# Substitutions in a minibinder against a Leptospiraceae histidine phosphatase family protein

The target was a histidine phosphatase family protein from a Leptospiraceae bacterium, possibly a single domain of it. The site was a surface of helices and loops mixing hydrophobic and charged side chains, and the binder was a helical minibinder of 74 residues. All structures and binding outcomes here were computed, and none was measured experimentally.

Target sequence: MYKHIYLVRHGETEFNLEGKIQGGGLDSPLTEKGKEQAKKLADHLKDSGFSVNRIYASPLGRAMETARILNEALNLEINEEPLLKEINCGNFEGKLISSIDSEKLRKLRVDPEEKYPGGENVIDVKHRAEQFLNKIRSDKKDSVLIVSHGNFNRAFACAATGMNSFMAMKIYQDNTGFNYLFKSGEYYRIGMWNSTAHLGFLPKQVSVT

Starting binder: SEFTDDDKAGYSEEQFEELYDAAKEVVKEYYEGGLNPESVKDQAKLMVKIAALEGLTSPEEVKQMTLEDLNFFN

Computed backbone of the complex, before any changes:
């Protein structure tokens, strides 16, 4: 069982810029900014002497590209894991987020039971996160790096800590935001959530006055 | 028109235009001009929908929004 879990969201993608839904079935490449975000995290980890015993990554291209950039500092095998994929957005994949009707958007924003049509809800993702934790329980290693997605990481926090699923709707995960969890009894504790120190010291604000 | 009733999110036409213009300014600032005009429009529409869900009513309130809400769905 891993004592230390490090969890990272992929860098910015072209669909992120366009406000298009990617989900578990579509992919877009990292932007130049997305590659730079991952590189800054890799340099930050290298400069701190960071090491882990194993890397798991979502098989989606945006997560794999981020993992490969981080791995320049680590030189490990990247283990692809389908359980780490982003929430399946079903019929909404490829659509503009702005095209979702307001009532559906409201429900998706606040209710972990609200399902993407033909896809998953946050509770389904939490279940996949629990399956992954159970799968790696027998690993005889101390520390792991996981590269995944925004919805997955928020649901994973709930799966690992035993927090209620509504908590996944109340936390953020920035591109390349760095999370740390450590084993404490039956559950993991969050030691750090959504660090962007490698990009700057505070989350980006857009208020101009 | 270029906007559906759903795009306007329950605002009056005049108020929607005011909030949408503020949202476009926020989106342009955040991306430092790196977004094409159609993507600016799409992100600004989403911001107005989120503003309605938050009960916001003024351009000043929209200008104080964070783009983490957009990031939540991306």
């Amino acid at each position: 069982m891993y004592k230390h879990i490090y969890l990272v969201r992929h860098g910015e993608t072209e669909f992120n810029l366009e406000g298009k839904i990617q989900g578990g079935g579509l992919d877009s490449p990292l932007t130049e900014k997305g590659k730079e975000q991952a590189k800054k995290l890799a340099d930050h980890l290298k400069d701190s002497g960071f090491s882990v015993n194993r890397i798991y990554a979502s098989p989606l291209g945006r997560a794999m590209e981020t993992a490969r950039i981080l791995n320049e500092a680590l030189n490990l095998e990247i283990n692809e894991e389908p359980l780490l994929k982003e929430i399946n957005c079903g019929n909404f994949e490829g659509k503009l987020i702005s095209s979702i009707d307001s009532e559906k958007l409201r429900k998706l924003r606040v209710d972990p039971e609200e399902k993407y049509p033909g896809g998953e809800n946050v509770i389904d993702v939490k279940h996949r996160a629990e399956q992954f934790l159970n799968k790696i329980r027998s690993d005889k290693k101390d520390s792991v790096l996981i590269v995944s997605h925004g919805n997955f990481n928020r649901a994973f926090a709930c799966a690992a800590t035993g927090m209620n699923s509504f908590m996944a709707m109340k936390i953020y995960q920035d591109n390349t935001g760095f999370n740390y969890l450590f084993k404490s009894g039956e559950y993991y504790r969050i030691g750090m959530w959504n660090s962007t120190a490698h990009l700057g010291f505070l989350p980006k604000q857009v208020s101009v006055t | 028109s270029e906007f559906t009733d759903d795009d306007k999110a329950g605002y009056s036409e005049e108020q929607f235009e005011e909030l949408y213009d503020a949202a476009k300014e926020v989106v342009k600032e955040y991306y430092e001009g790196g977004l094409n005009p159609e993507s600016v429009k799409d992100q600004a529409k989403l911001m107005v929908k989120i503003a309605a869900l938050e009960g916001l009513t003024s351009p000043e309130e929209v200008k104080q929004m964070t783009l983490e809400d957009l990031n939540f769905f991306n």

In the starting model, the binder's second helix lay along target residues Leu96 to Arg109. Its third helix met the target's Arg109, Arg154 and Tyr172, and its C-terminus reached the target's Arg9 and Asn16. Each mutant was made from the running best, initially the starting binder, and compared with it. Substitutions always refer to the binder.

## 1. Gln64Ala and Asn74Ser

With Gln64Ala and Asn74Ser, computed binding went down. Position 64, in helix 3, had little target contact either way. The terminal Asn74 had hydrogen-bonded to the target's Arg9 and Asn16, which the shorter serine only grazed, making this the likelier cause. The starting binder was kept.

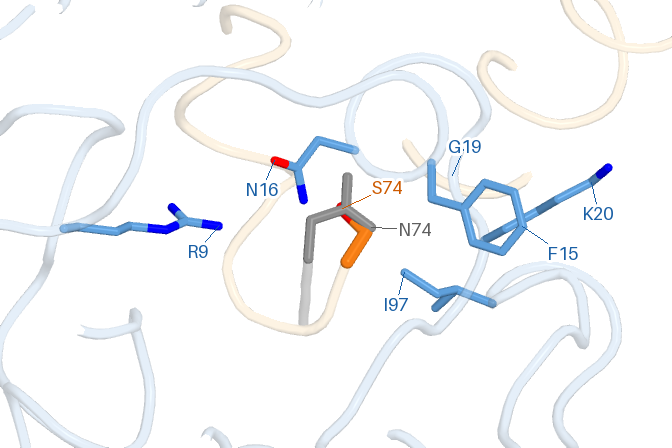
Asn74Ser near target Arg9, Asn16 and Lys20, with the old side chain gray, the new one orange and target residues blue. Here and below, any dashes link polar atoms that lie close in one sampled model; the text counts only contacts that most of the models share.

## 2. Asp42Asn and Asp69Met

Asp42Asn with Asp69Met sent computed binding sharply up. In helix 3, Met69 exchanged a salt bridge to target Arg109 for packing against Leu105 and Arg109, plausibly because methionine suits both leucine and arginine's aliphatic stem. In helix 2, Asn42 left target Leu96 and only brushed Ser98.

The binder also shifted. Its Asp6 released target Asp101 and Ser102, while its Tyr31, Glu32 and Leu35 gained target Gly19, Lys33 and Glu18, respectively. Neither substitution could be credited alone, and both entered the new running best.

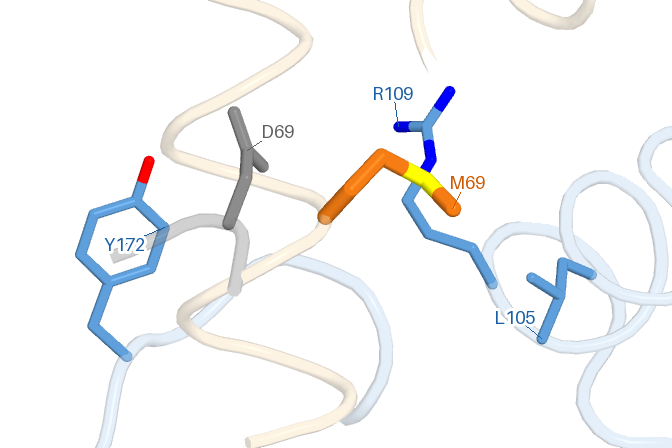
Asp69Met beside target Leu105, Arg109 and Tyr172.

## 3. Asn71His and Phe72Val

The helix 3 pair Asn71His and Phe72Val was predicted to be damaging. His71 stayed against target Tyr172 but lacked asparagine's hydrogen bond to Asp174. Phe72 had spanned target Arg109, Arg154 and Met169, whereas the small valine reached only Arg109. Either loss could have mattered, and the pair was dropped.

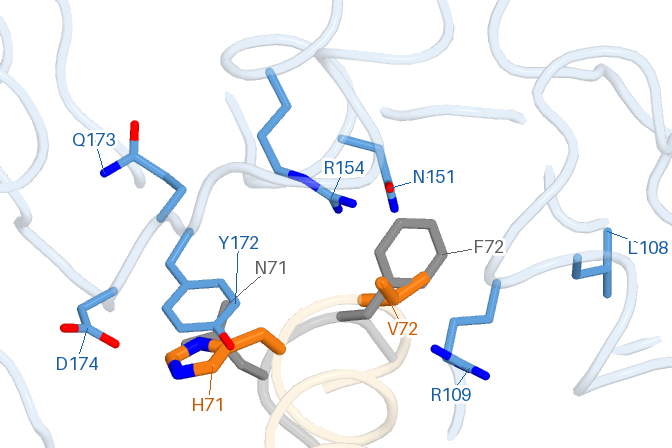
Asn71His and Phe72Val among target Arg109, Arg154, Tyr172 and Asp174.

## 4. Leu46Tyr and Glu68Ile

Computed binding went down steeply with Leu46Tyr and Glu68Ile. In helix 2, Tyr46 gained a hydrogen bond to the backbone of target Ile100 but lost leucine's hydrophobic contact with Ile97. In helix 3, Ile68 still met target Tyr172 but could not form glutamate's salt bridge with Arg109. The new hydrogen bond apparently did not compensate, and the running best stood.

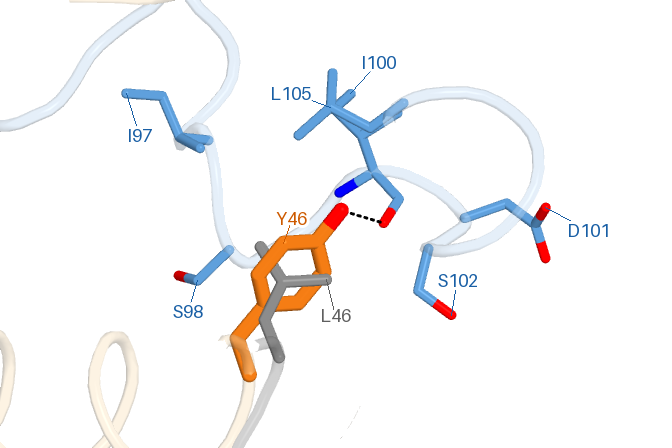
Leu46Tyr beside target Ile97, Ser98, Ile100, Ser102 and Leu105.

## 5. Leu35Met and Phe73Tyr

Leu35Met with Phe73Tyr was predicted to be severely damaging and was discarded. In the loop after helix 1, Met35 only skimmed target Glu18, where leucine had rested. Phe73, in helix 3, had sat among target Ile97, Leu105, Leu108 and Arg109. Tyrosine lost the Arg109 packing and hydrogen-bonded to the Leu105 backbone, though its hydroxyl may have been a poor match for such nonpolar surroundings.

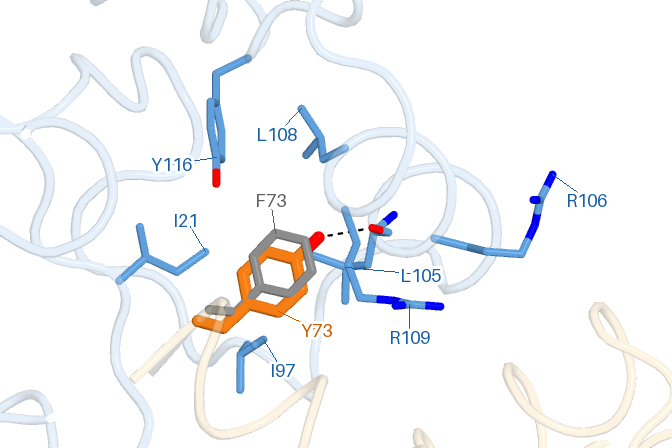
Phe73Tyr among target Ile97, Leu105, Leu108 and Arg109.

## 6. Leu67Ala and Phe73Ile

Leu67Ala and Phe73Ile, both in helix 3, were predicted to be tolerated, leaving computed binding about level. Ala67 largely gave up leucine's packing against target Gln205 and Val206. Ile73 kept target Ile97 and Leu105 and traded Leu108 and Arg109 for Ile21 and Tyr116, suggesting that another hydrophobic shape could fit this pocket. The running best was unchanged.

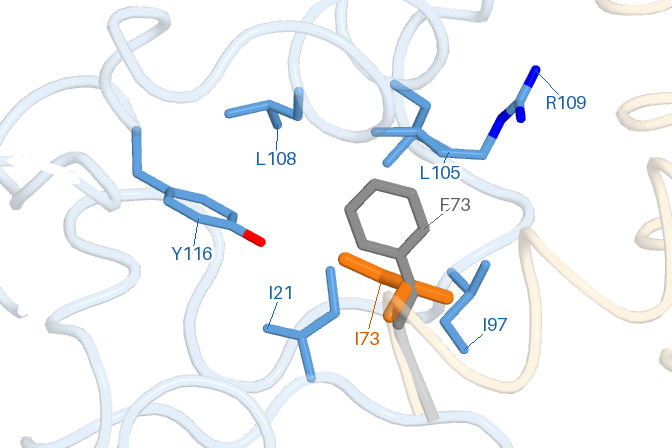
Phe73Ile among target Ile21, Ile97, Leu105 and Tyr116.

## 7. Glu68Leu and Phe73Tyr

When Glu68Leu was combined with Phe73Tyr, computed binding went down. Leu68 lay against target Arg109 and Tyr172, but without the salt bridge. Tyr73 hydrogen-bonded to the backbone of target Leu105 and Arg109 while again losing its Arg109 packing. The missing charge or the added hydroxyl could have been responsible, and neither was retained.

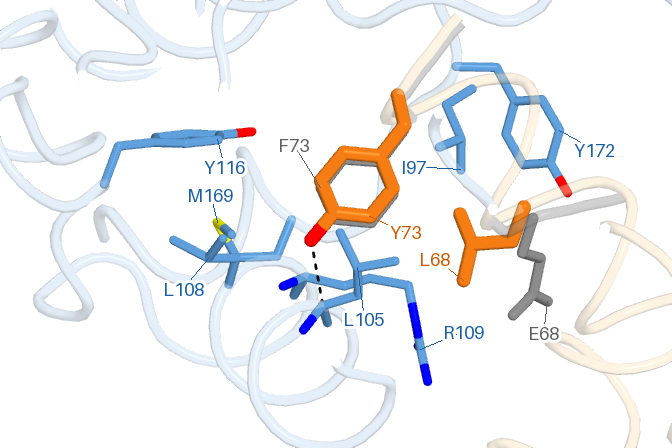
Glu68Leu and Phe73Tyr near target Leu105, Arg109 and Tyr172.

## 8. Lys49Asn and Asn71Ala

The combination of Lys49Asn and Asn71Ala was predicted to be damaging. Position 49, in helix 2, had only marginal contact with target Ser102 before and after. Ala71 remained against target Tyr172 but had no polar side chain to bond with Asp174, the more evident loss. The mutant was set aside.

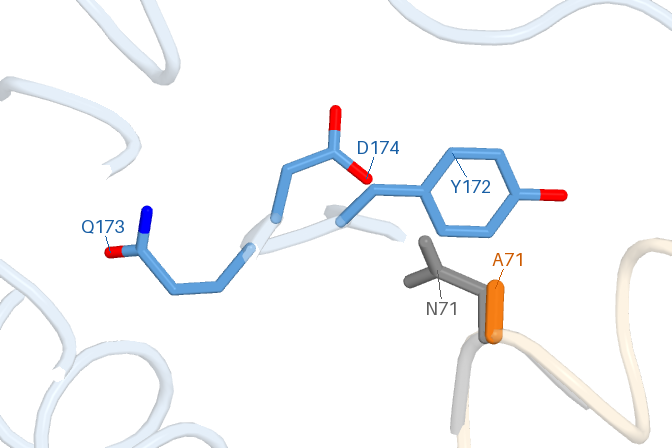
Asn71Ala beside target Tyr172, Gln173 and Asp174.

## 9. Tyr31Ser and Asn71Met

Tyr31Ser and Asn71Met brought computed binding down and were not kept. In helix 1, the Tyr31 ring had covered target Leu17 and Gly19, while serine made no lasting contact. Met71, like histidine and alanine before it, retained target Tyr172 but lost the Asp174 hydrogen bond. This pattern suggested a role for the asparagine amide, although it was never replaced alone.

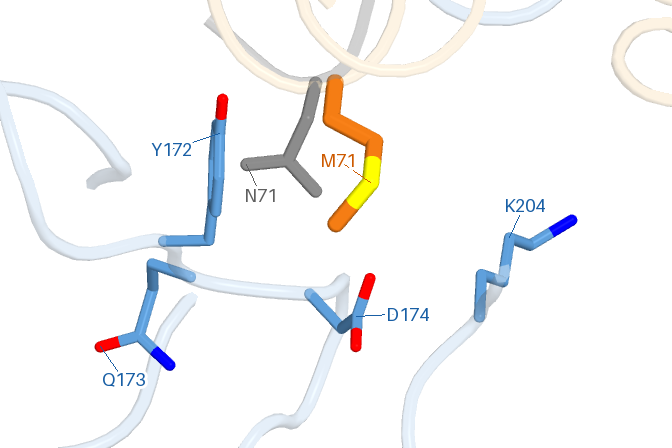
Asn71Met near target Tyr172, Asp174 and Lys204.

## 10. Leu46Phe and Leu53His

In helix 2, Leu46Phe with Leu53His was predicted to be damaging. Phe46, like the earlier tyrosine, gained target Ser98 and lost Ile97, hinting that a ring fitted less well than leucine. His53 preserved leucine's contacts with target Ser102, Glu103 and Arg106 and added hydrogen bonds, so its contacts offered no explanation. Both leucines stayed.

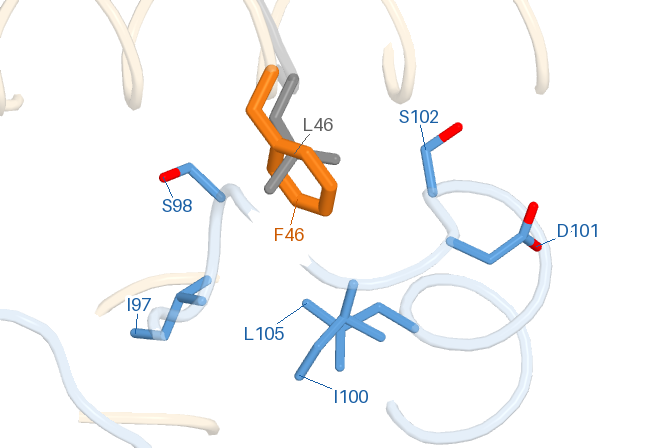
Leu46Phe beside target Ile97, Ser98, Ser102 and Leu105.

## 11. Phe72Met and Phe73Lys

Phe72Met and Phe73Lys drove computed binding far down. Met72 held target Arg109 and Arg154 but lost Met169, and Lys73 kept only Ile97. A positive charge was probably ill suited to a hydrophobic pocket bordered by arginine. The binder's Asn74 also lost hydrogen bonds to target Arg9 and Asn16. The mutant was rejected.

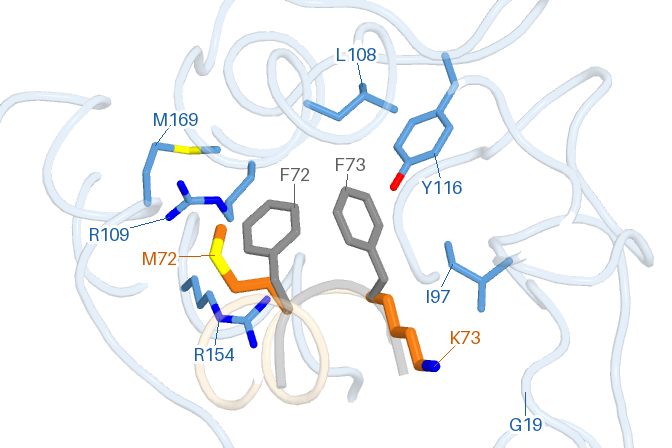
Phe72Met and Phe73Lys among target Ile97, Arg109, Arg154 and Met169.

## 12. Tyr30Gly and Glu32Asn

For Tyr30Gly with Glu32Asn, computed binding went down. Tyr30, in helix 1, had leaned on target Lys204 and bonded to it through its own backbone; glycine, which also tends to destabilize helices, lost both interactions. In the adjoining loop, neutral Asn32 gave up the salt bridge to target Lys33. Either could have contributed, and neither was carried forward.

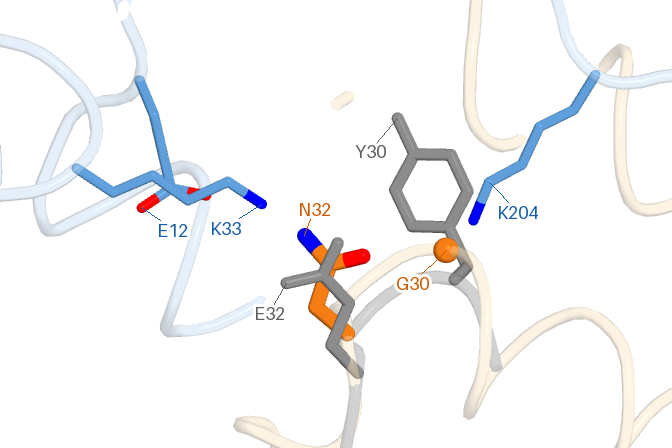
Tyr30Gly and Glu32Asn near target Glu12, Lys33 and Lys204.

## 13. Leu67Glu and Phe73Gln

Leu67Glu and Phe73Gln were predicted to be strongly damaging. Glu67 scarcely reached target Val206, and Gln73 retained only target Ile97, while the binder's Asn74 loosened from target Asn16. Because a similar contact loss at position 67 had been tolerated in mutant 6, polarity at position 73 was the likelier cause, though the new charge could also have mattered. The running best remained.

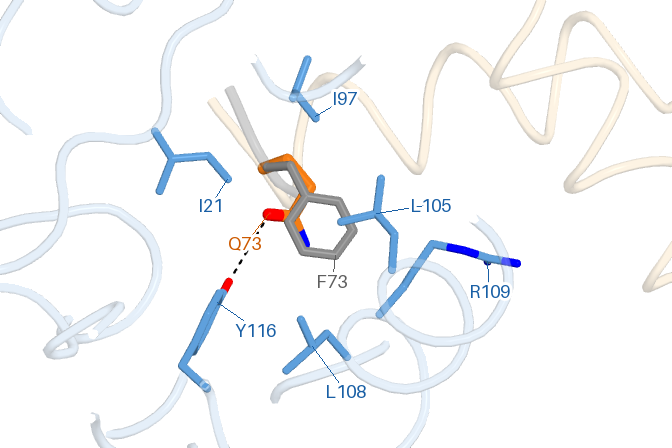
Phe73Gln among target Ile97, Leu105, Leu108 and Arg109.

## 14. Asn42Tyr and Ile50Leu

With Asn42Tyr and Ile50Leu in helix 2, computed binding went down markedly. Tyr42 only brushed target Ser98, as asparagine had, and Leu50 kept isoleucine's contacts with target Ser102 and Arg106. The binder's Glu54 even gained a salt bridge to target Arg106. The contacts did not explain the outcome, and the pair was dropped.

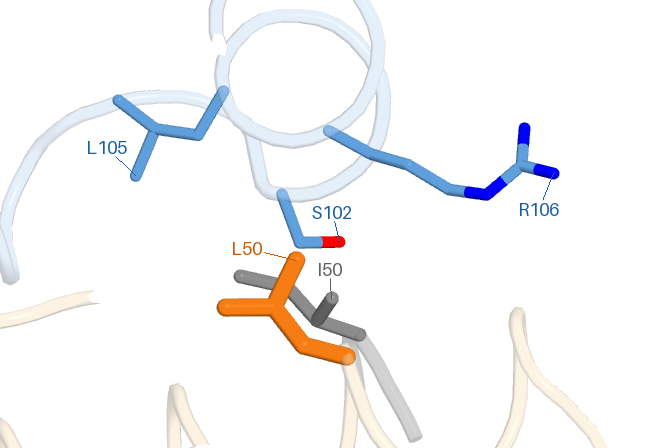
Ile50Leu beside target Ser102, Leu105 and Arg106.

## 15. Glu32Met and Phe73Leu

Glu32Met together with Phe73Leu was predicted to be damaging and was not adopted. Met32 touched target Lys33 without pairing with its charge. Leu73 kept target Ile97 and Leu105 but lost Leu108 and Arg109 without the replacement contacts isoleucine had found, so shape may have mattered as well as hydrophobicity. The binder's Asn74 again loosened from target Asn16.

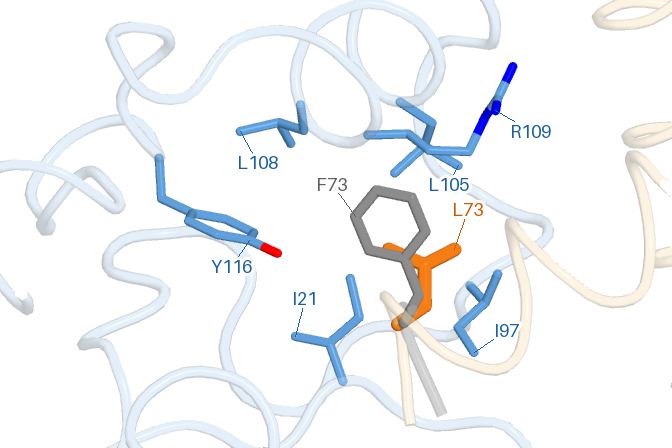
Phe73Leu among target Ile97, Leu105, Leu108 and Arg109.

## 16. Gln43Lys and Met69Asp

Gln43Lys and the reversion Met69Asp took computed binding down. In helix 2, Lys43 hydrogen-bonded to the backbone of target Asn16 and Leu17, and Asp69 regained its salt bridge with target Arg109 but lost Leu105. The binder shifted, recovering its Asp6 contacts and losing those with target Glu18, Gly19 and Lys33. Since Asn42 was still present, this suggested that Met69 had supported the shift in mutant 2, although Lys43 clouded the comparison. The running best was retained.

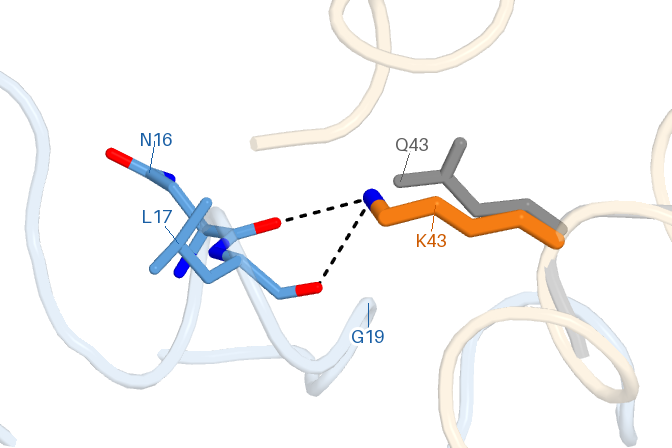
Gln43Lys near target Asn16, Leu17 and Gly19, with the old binder laid onto the new pose.

## 17. Glu68Ile and Phe72Ser

Glu68Ile with Phe72Ser was predicted to be highly damaging. Ile68 touched target Arg109 but lost the salt bridge and the Tyr172 contact. Ser72 only grazed target Arg109 and Arg154 and no longer reached Met169, probably leaving the ring's space unfilled. Neither substitution was kept.

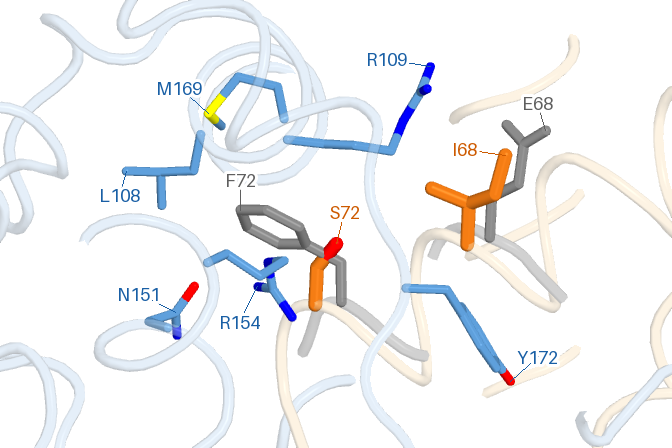
Glu68Ile and Phe72Ser among target Arg109, Arg154, Met169 and Tyr172.

## 18. Ser39Ile and Gln43Glu

With Ser39Ile and Gln43Glu in helix 2, computed binding went up. Ser39 had made no lasting contact, whereas isoleucine settled against target Leu96, a plausible hydrophobic gain. Glu43 rested on target Ser98, which glutamine had only brushed, and the binder's Asn74 added a hydrogen bond to target Asn16. The two effects were not separable, and this mutant became the running best.

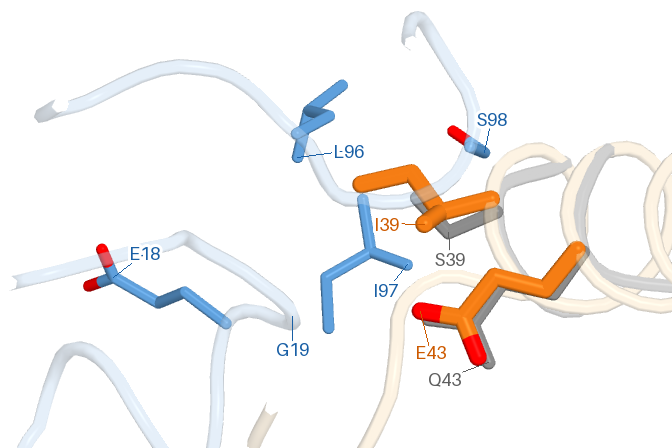
Ser39Ile and Gln43Glu near target Leu96, Ile97 and Ser98.

## The final design

Mutant 18 was the best design overall, carrying Ser39Ile, Asp42Asn, Gln43Glu and Asp69Met. Its computed binding was far above that of the starting binder, and its interface was predicted with confidence.

Final binder: SEFTDDDKAGYSEEQFEELYDAAKEVVKEYYEGGLNPEIVKNEAKLMVKIAALEGLTSPEEVKQMTLEMLNFFN

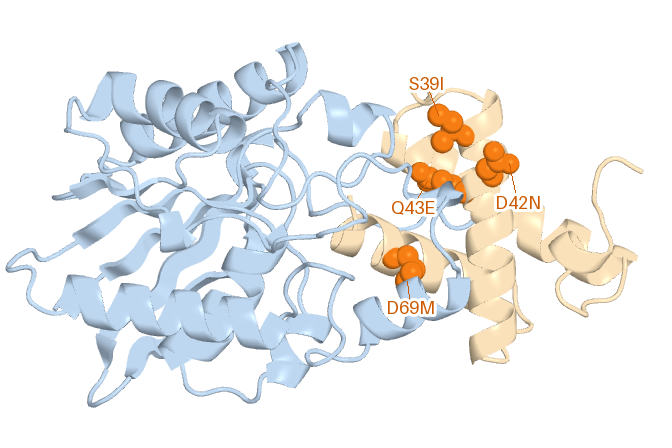
The whole final complex, with the target pale blue, the binder pale orange and side chains that differ from the start as orange spheres.

## What the predictions favored

Because substitutions came in pairs, these preferences are inferences. The predictions favored hydrophobic side chains along target Leu96, Ile97, Leu105 and Leu108, supplied by the binder's Ile39, Leu46, Met69 and Phe73. Isoleucine was a tolerated alternative at position 73. The binder's Phe72 provided a large ring to span target Arg109, Arg154 and Met169.

Around this core, the predictions favored the binder's Asn71 for hydrogen bonding to target Asp174, Asn74 for Arg9 and Asn16, and Glu32 for the charge of Lys33. The binder's Tyr30 and Tyr31 covered target Lys204 and Leu17. Glutamate fared better than hydrophobic replacements at binder position 68, although its salt bridge to target Arg109 was absent from the final model.

The choices to avoid, by these predictions, were polar or charged side chains at binder position 73, smaller ones at 72, aromatic rings at 46, and aspartate in place of Met69. Added hydrogen bonds did not raise computed binding in mutants that also gave up hydrophobic packing.